User: A lone tryptophan sits among the helices of a site on an archaeal HEPN domain-containing protein, the target for this antibody Fv.

Target: MDWKNCIQKRIAKEIQVDPNLKKALLMASQKKKDTNRLIPLNDTTASTKICIIYDALREILEATAVIKGYKIYNNECYTSFLKEILKESSWGDQFDSIRIIRNDLNYYGKDITANEAKTILQRMEELEEKIKKKYL

Starting design: VH: EVQLVESGGGLVQPGGSLRLSCAASGFTDSYFVIHWVRQAPGKGLEWVAYIDTYDGETSYADSVKGRFTISADTSKNTAYLQMNSLRAEDTAVYYCARGKVYGPLDYWGQGTLVTVSS VL: DIQMTQSPSSLSASVGDRVTITCRASQSFYIFLAWYQQKPGKAPKLLIYSASKLQSGVPSRFSGSRSGTDFTLTISSLQPEDFATYYCQQYFFSSDMYTFGQGTKVEIK

Predicted starting complex, target first:
Amino acid sequence: MDWKNCIQKRIAKEIQVDPNLKKALLMASQKKKDTNRLIPLNDTTASTKICIIYDALREILEATAVIKGYKIYNNECYTSFLKEILKESSWGDQFDSIRIIRNDLNYYGKDITANEAKTILQRMEELEEKIKKKYL
Amino acid sequence: EVQLVESGGGLVQPGGSLRLSCAASGFTDSYFVIHWVRQAPGKGLEWVAYIDTYDGETSYADSVKGRFTISADTSKNTAYLQMNSLRAEDTAVYYCARGKVYGPLDYWGQGTLVTVSS
Amino acid sequence: DIQMTQSPSSLSASVGDRVTITCRASQSFYIFLAWYQQKPGKAPKLLIYSASKLQSGVPSRFSGSRSGTDFTLTISSLQPEDFATYYCQQYFFSSDMYTFGQGTKVEIK
Repeated sequence: MDWKNCIQKRIAKEIQVDPNLKKALLMASQKKKDTNRLIPLNDTTASTKICIIYDALREILEATAVIKGYKIYNNECYTSFLKEILKESSWGDQFDSIRIIRNDLNYYGKDITANEAKTILQRMEELEEKIKKKYL
Repeated sequence: EVQLVESGGGLVQPGGSLRLSCAASGFTDSYFVIHWVRQAPGKGLEWVAYIDTYDGETSYADSVKGRFTISADTSKNTAYLQMNSLRAEDTAVYYCARGKVYGPLDYWGQGTLVTVSS
Repeated sequence: DIQMTQSPSSLSASVGDRVTITCRASQSFYIFLAWYQQKPGKAPKLLIYSASKLQSGVPSRFSGSRSGTDFTLTISSLQPEDFATYYCQQYFFSSDMYTFGQGTKVEIK
């Protein structure tokens, strides 16, 4: 879904910049990352670890949107926010792949092995760090 | 109505240079990701390079790195592949394709033949 | 680098046959694989993406599946227009390069 449609359908909207919400989201994101470090990676934990780190990444994106004056209500609109507002097409495509994985695990009962998850988790952390460094 | 049209192929001697163009039409975006994929006669598909005009990123296959340069003109919706120091093994049909940086290639041109021969 | 190995390199089949083509990856990349069909003198055409999803306009006799690092393209009942070469391609976001399988030529018996 492109950014124009996100705004027209009110799945994203303009807001006043909210520094307190940004700070709260950064703290929530860090707490999820810290929780994830306490959980060893194996075939039982792999799906849960991806979902935790996905939520941490989404909170970083939400913090970025809030300081840019936007509220985003749908995960697909974070992809278009990255590509069209931030002009980060590669990062937007990476996030879209990560979102598809998380939806498969969370809503469609699909599973993932530790070996599959290891590389995905590493790339999610790298993407988060890049976004934080450039925009936060 | 989405189209990709390659041009600039032809016969060139080893060590020579050639510039390919990929003109895009029917797309509504002002920025694009274009890949070059080549196919030697009777052989399979080999990815060559991409350019992402959203963030300026390029990438090249090891077989062409240092010899080929991909560029784009977003005002013309056109990507270019500058091929220098051409070798016989560069002989192929060169396709341009459009997709995401990390996604399938869902739009393909018809290809342009490059022949590197004495 | 992720290497993709297709098998078989060629096969002969009759109209109506069930055809199976396998693509094996050198490492796991979940579902981020596409299948392409190429007819002589033509550009490749996307058939399947995300390992199993049909591209718009592709007949339902085509299907894709994954088991670990093994990806399979199946044609349930081969038609005359399906005689072509088929390629797999990975597009995993952790790879610095795209890689294609070497192709599988499907010929009339």

Model: All structures and binding effects here are computed, so experiments might show otherwise. Numbering is sequential along each chain. Binder residues are marked VH or VL, and unmarked ones are the target's.

User: The first trial is VH p.Tyr102Trp in CDR-H3. The starting design has no reliable placement, so the tyrosine's contacts are unknown. Does the variant bind more tightly?

Model: Yes, more tightly, by prediction, and it becomes the working design. The tryptophan lies against Gln94, Ser97, Ile98 and Arg123. Its broad indole probably anchors the loop across this helical surface.

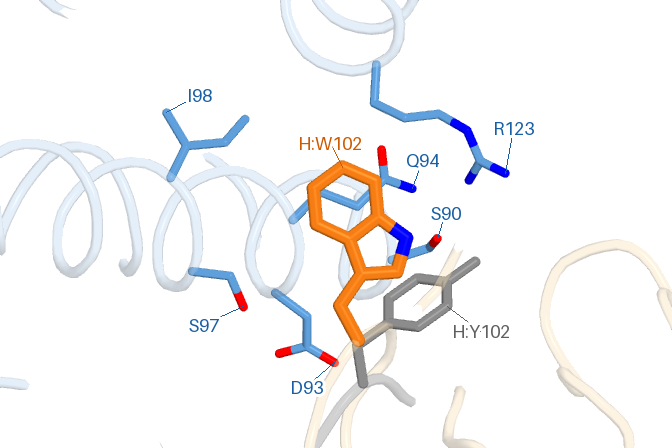
VH p.Tyr102Trp, old side chain gray and new orange, with target residues including Gln94, Ile98 and Arg123 in blue. In every panel, a dashed line is a polar contact in that particular model; the text follows the consensus of the predictions, so the two can differ.

User: VL Ser28 in CDR-L1 hydrogen-bonds to Glu116, and VL Phe93 in CDR-L3 rests on Thr119, Ile120 and Arg123. Is VL p.Ser28Arg with VL p.Phe93Thr an improvement?

Model: No, it's a large predicted step backward, and both edits are dropped. No dependable pose remains. Threonine may be too small to replace the ring, but the two effects cannot be separated.

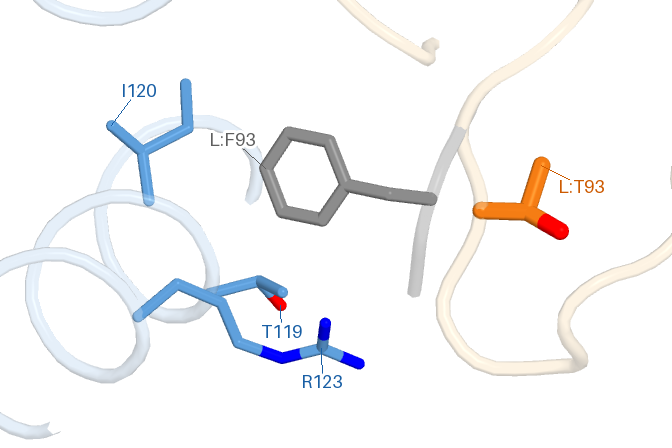
VL p.Phe93Thr, laid onto the earlier pose, beside Thr119, Ile120 and Arg123.

User: VL Phe92 in CDR-L3 touches Thr119. Is the VL p.Phe92Leu variant a poorer binder than the working design?

Model: Yes, it is modelled as poorer, so phenylalanine stays. The variant's placement is uncertain, which suggests that the ring helps seat this version of the binder.

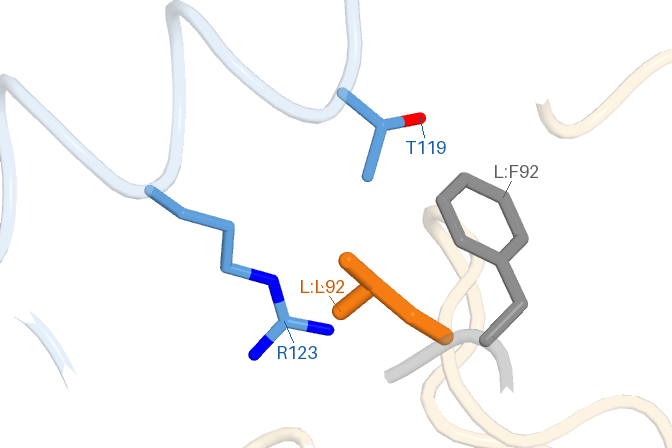
VL p.Phe92Leu with Thr119 and Arg123.

User: Is the interaction likely to be reinforced by VL p.Ser28Lys, replacing the serine bonded to Glu116?

Model: No, it is predicted to be badly undermined, and serine stays. No convincing pose emerges. Lysine could pair with glutamate, but this arrangement may need the short hydrogen bond.

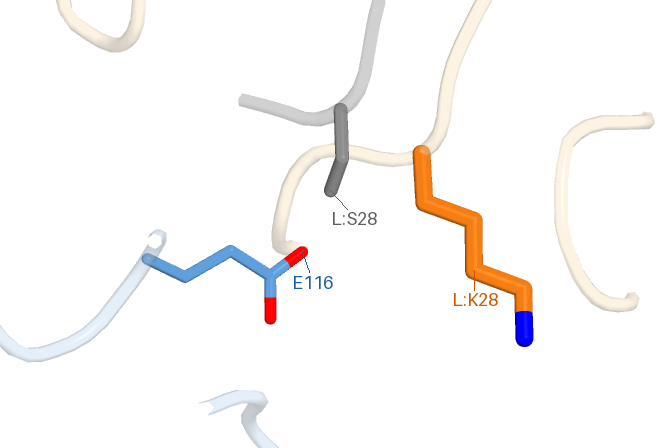
VL p.Ser28Lys with Glu116.

User: VH p.Trp102Phe replaces the indole on Gln94, Ser97, Ile98 and Arg123. Does that bind more tightly?

Model: No, far less tightly in the prediction, so tryptophan is kept. Like tyrosine, phenylalanine gives no reliable pose, suggesting that a single ring covers too little of this patch.

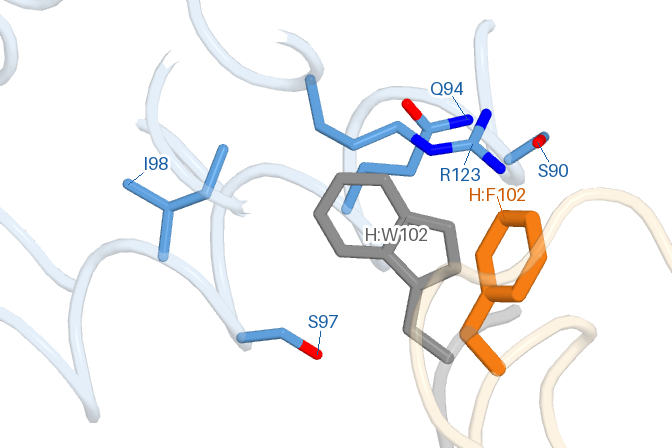
VH p.Trp102Phe with Gln94, Ser97, Ile98 and Arg123.

User: VL Lys53 in CDR-L2 grazes Ile100 and Asp104. Is VL p.Lys53Met an improvement?

Model: No, it's computed to be on par, and isn't adopted. Methionine makes no lasting contact, while VL Tyr30 gains a hydrogen bond to Asp104. The lysine's charge seems to contribute little.

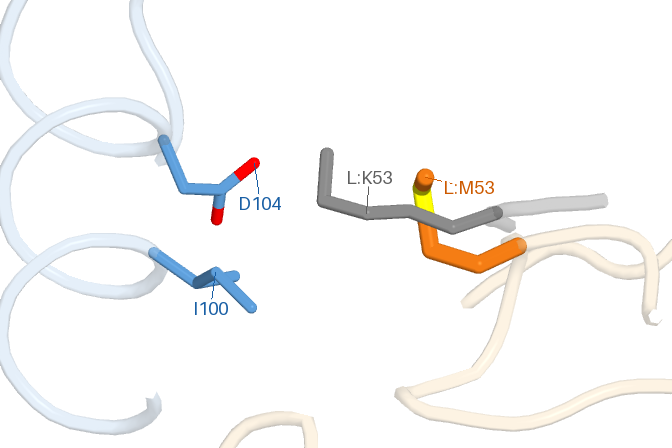
VL p.Lys53Met with Ile100 and Asp104.

User: VH Tyr31 in CDR-H1 just brushes Ser89. Is the VH p.Tyr31Ser variant a poorer binder?

Model: No, it is predicted to be equivalent, and tyrosine stays. Serine lightly touches Ser89 and Ser90, so size probably matters little at so marginal a contact.

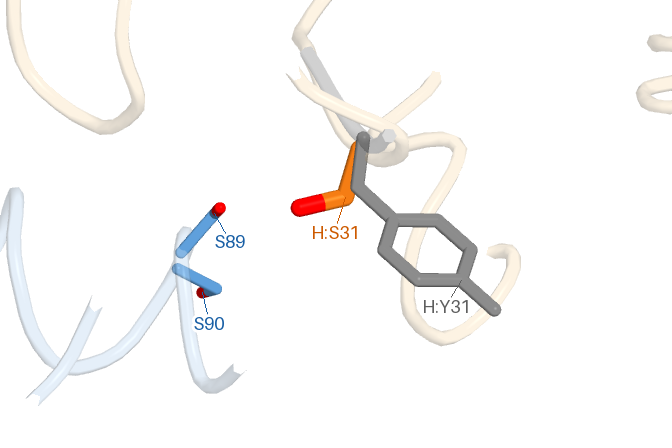
VH p.Tyr31Ser with Ser89 and Ser90.

User: VL Ser50 in CDR-L2 has no persistent target contact. Is VL p.Ser50Gly likely to reinforce the interaction?

Model: No, binding is expected to stay as it is, and the edit is set aside. Glycine makes no stable contact either, so presumably little is lost with the hydroxyl.

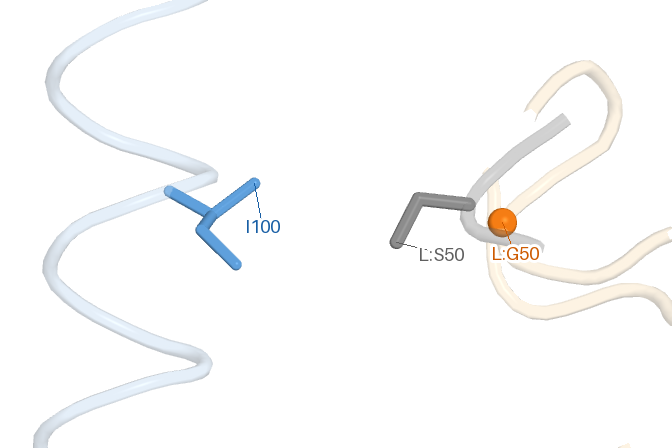
VL p.Ser50Gly with Ile100.

User: VH p.Asp55Glu in CDR-H2 comes with VL p.Phe29Val in CDR-L1. Neither old residue holds on to the target. Does this variant bind more tightly?

Model: Yes, more tightly as modelled, and both edits are carried forward. VH Glu55 forms a salt bridge with Lys130, VL Val29 makes no steady contact, and VL Phe92 leaves Thr119. Glutamate's extra methylene plausibly supplies the reach, though neither edit is tested alone.

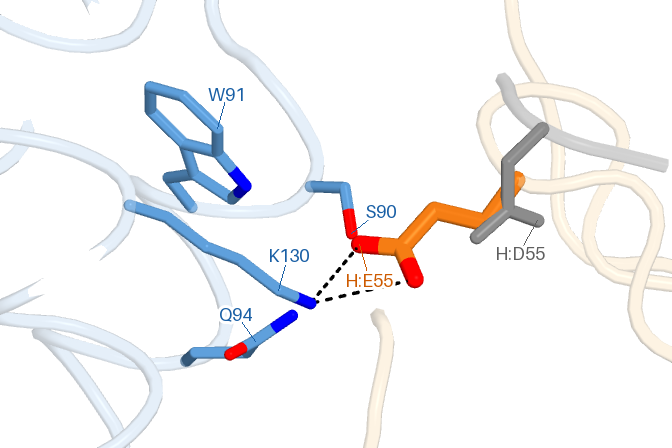
VH p.Asp55Glu with Ser90, Trp91, Gln94 and Lys130.

User: In this working design, VL Ser28 still hydrogen-bonds to Glu116. Is VL p.Ser28Lys an improvement here?

Model: Yes, a predicted improvement, and it is kept. The lysine forms a salt bridge with Asp104, and VL Tyr30 moves from Ile112 and Glu116 to Asp104. VH Glu55 gains a hydrogen bond to Trp91 and VH Glu57 a salt bridge with Arg123, while VH Asp29 loses its bond to Ser89. The same edit fares badly without the preceding pair, so those changes may let the binder settle differently.

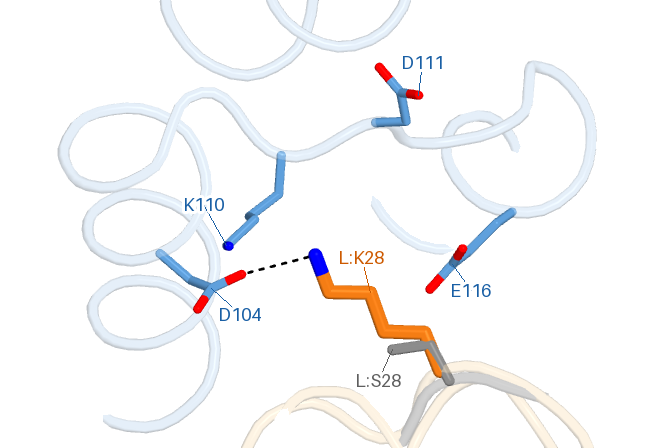
VL p.Ser28Lys, the old binder laid onto the new pose, with Asp104, Lys110, Asp111 and Glu116.

User: VL Phe32 in CDR-L1 covers Ser97, Ile100 and Ile101, and VL Phe92 now meets Ile101. Does VL p.Phe32Tyr with VL p.Phe92His make a poorer binder?

Model: Yes, a far poorer one by prediction, and neither is kept. The binder has no trustworthy placement. Both edits put polar groups near isoleucines, where burial may be costly, but either could be responsible.

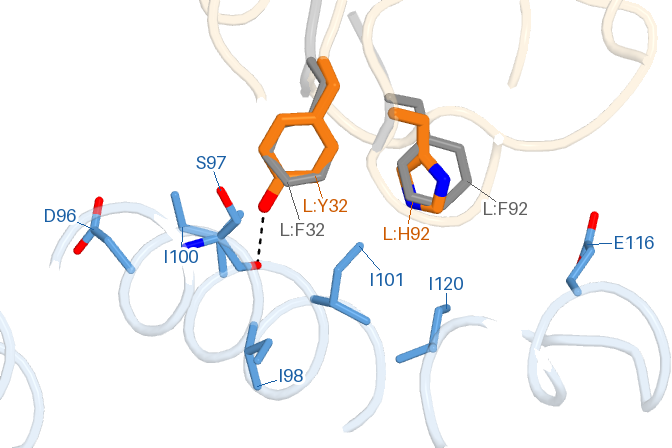
VL p.Phe32Tyr and VL p.Phe92His with Ser97, Ile100 and Ile101.

User: Is the interaction likely to be reinforced by VL p.Phe92Leu, with that ring on Ile101?

Model: Yes, it is predicted to be reinforced, and leucine joins the working design. It only skims Ile101, while VL Ser94 gains contact with Ile120. With the ring no longer on Thr119, a smaller hydrophobic side chain may now let the loop fit better.

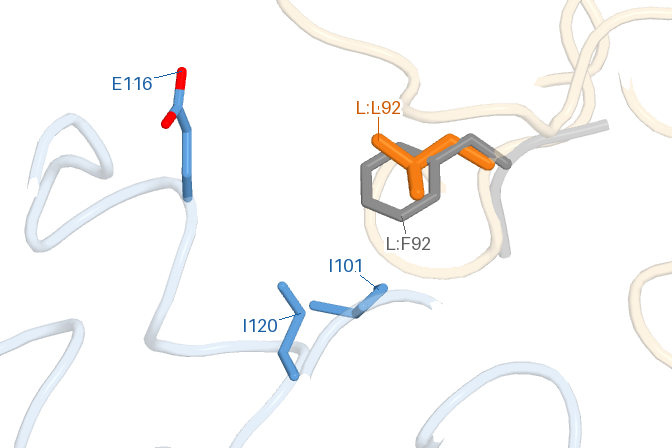
VL p.Phe92Leu with Ile101, Glu116 and Ile120.

User: In CDR-L1, VL Tyr30 lies on Ile101 and Asp104, and VL Ile31 on Ile100. Does VL p.Tyr30Ser with VL p.Ile31Leu give tighter binding?

Model: Yes, computed binding is tighter, and both are kept. The serine hydrogen-bonds to Asp104 and touches Tyr108, while the leucine spans Ile100 and Asp104. VH Tyr54 gains Ser89 and VH Glu55 bonds to Ser90 and Gln94, as VH Tyr31 lets go of Ser89, Ser90 and Asp93. Less bulk may allow a closer approach to Asp104, but the credit belongs to the pair.

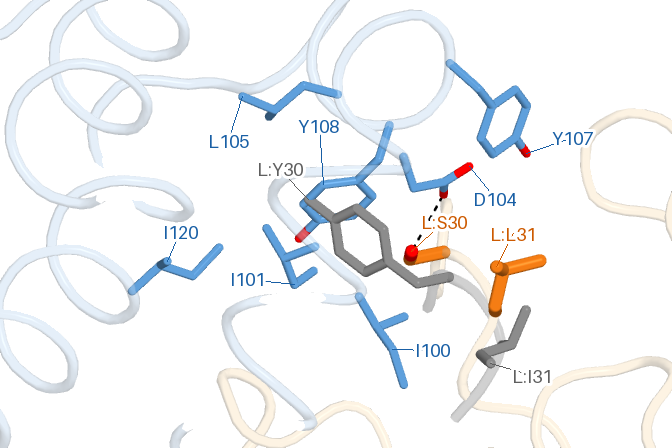
VL p.Tyr30Ser and VL p.Ile31Leu with Ile100, Ile101, Asp104 and Tyr108.

User: VH Tyr54 in CDR-H2 rests on Ser89 and Ser90, and VL Phe93 on Ser97, Ile101, Ile120 and Arg123. Is VH p.Tyr54Gln with VL p.Phe93Tyr an improvement?

Model: No, it's a big step backward in the prediction, and both are discarded. The glutamine bonds to the backbone of Ser89 and Ser90, but VL Tyr93 keeps only Arg123. VH Tyr31 and VH Asp52 pick up contacts at those serines, while VH Glu55 loses its bonds to Ser90 and Gln94, and VH Trp102 leaves Ile98. The added hydroxyl may suit the isoleucines poorly, though its effect isn't isolated.

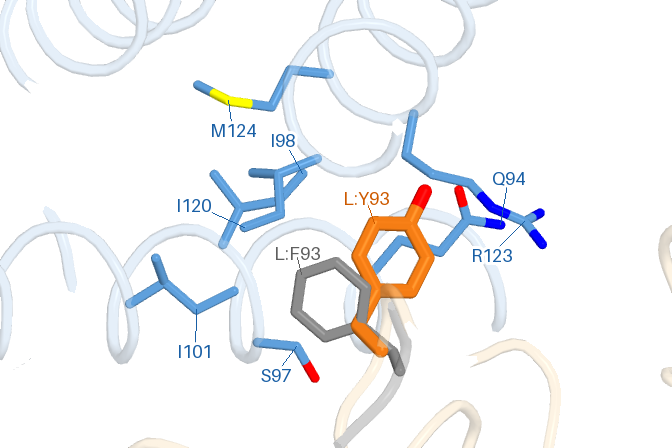
VL p.Phe93Tyr with Ser97, Ile101, Ile120 and Arg123.

User: VL Phe32 sits on Ser97, Ile100 and Ile101, and VL Leu92 now on Tyr108. Is VL p.Phe32Pro with VL p.Leu92Asn likely to reinforce the interaction?

Model: No, it is expected to be severely undermined, so the working design stands. No reliable pose is found. Both edits remove hydrophobic surface, and proline may also distort CDR-L1.

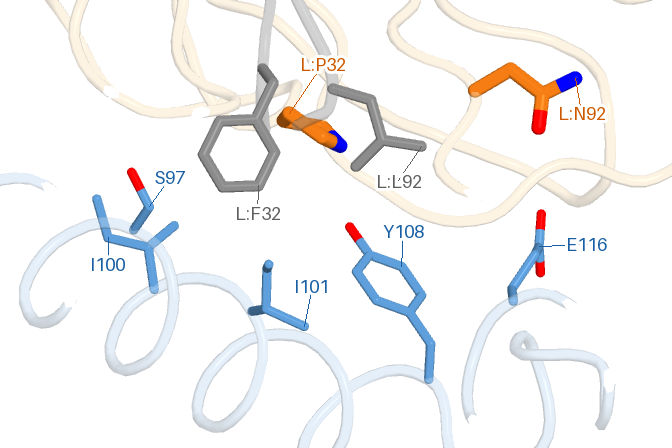
VL p.Phe32Pro and VL p.Leu92Asn with Ser97, Ile100, Ile101 and Tyr108.

User: Which design is best overall?

Model: The one carrying VH p.Asp55Glu and p.Tyr102Trp, plus VL p.Ser28Lys, p.Phe29Val, p.Tyr30Ser, p.Ile31Leu and p.Phe92Leu. It is predicted to bind far better than the start, with a confidently modelled interface.

Final design: VH: EVQLVESGGGLVQPGGSLRLSCAASGFTDSYFVIHWVRQAPGKGLEWVAYIDTYEGETSYADSVKGRFTISADTSKNTAYLQMNSLRAEDTAVYYCARGKVWGPLDYWGQGTLVTVSS VL: DIQMTQSPSSLSASVGDRVTITCRASQKVSLFLAWYQQKPGKAPKLLIYSASKLQSGVPSRFSGSRSGTDFTLTISSLQPEDFATYYCQQYLFSSDMYTFGQGTKVEIK

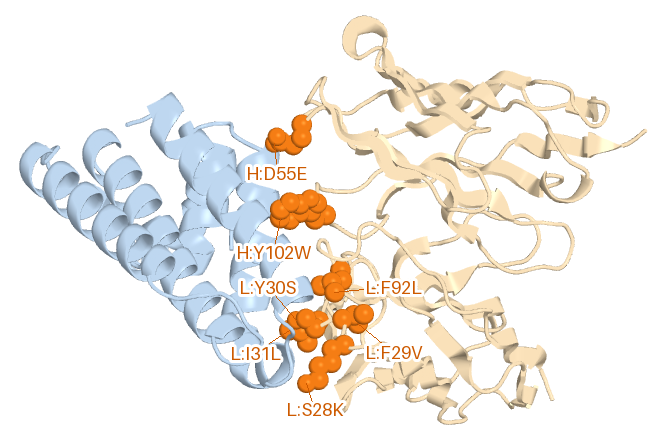
The final complex, target pale blue and binder pale orange, with side chains that differ from the start as orange spheres.

User: What does this target want from a binder?

Model: The predictions favor large hydrophobic rings over Ser97 and the nearby isoleucines: tryptophan at VH 102, the best-isolated preference, and phenylalanines at VL 32 and 93. Leucines at VL 31 and 92 and VH Tyr54 extend the packing.

Around that core, they favor complementary charges and hydrogen bonds. VH Glu55 and VH Glu57 pair with Lys130 and Arg123. VL Ser30 and framework VL Arg66 engage Asp104, while VL Lys28 ends up against Tyr107 and Tyr108, paired with Asp111.

They disfavor a single ring at VH 102 and, on the evidence of paired edits, polar replacements at VL 32, 92 and 93 or proline at VL 32. Lysine at VL 28 and leucine at VL 92 are favored only once other edits are in place.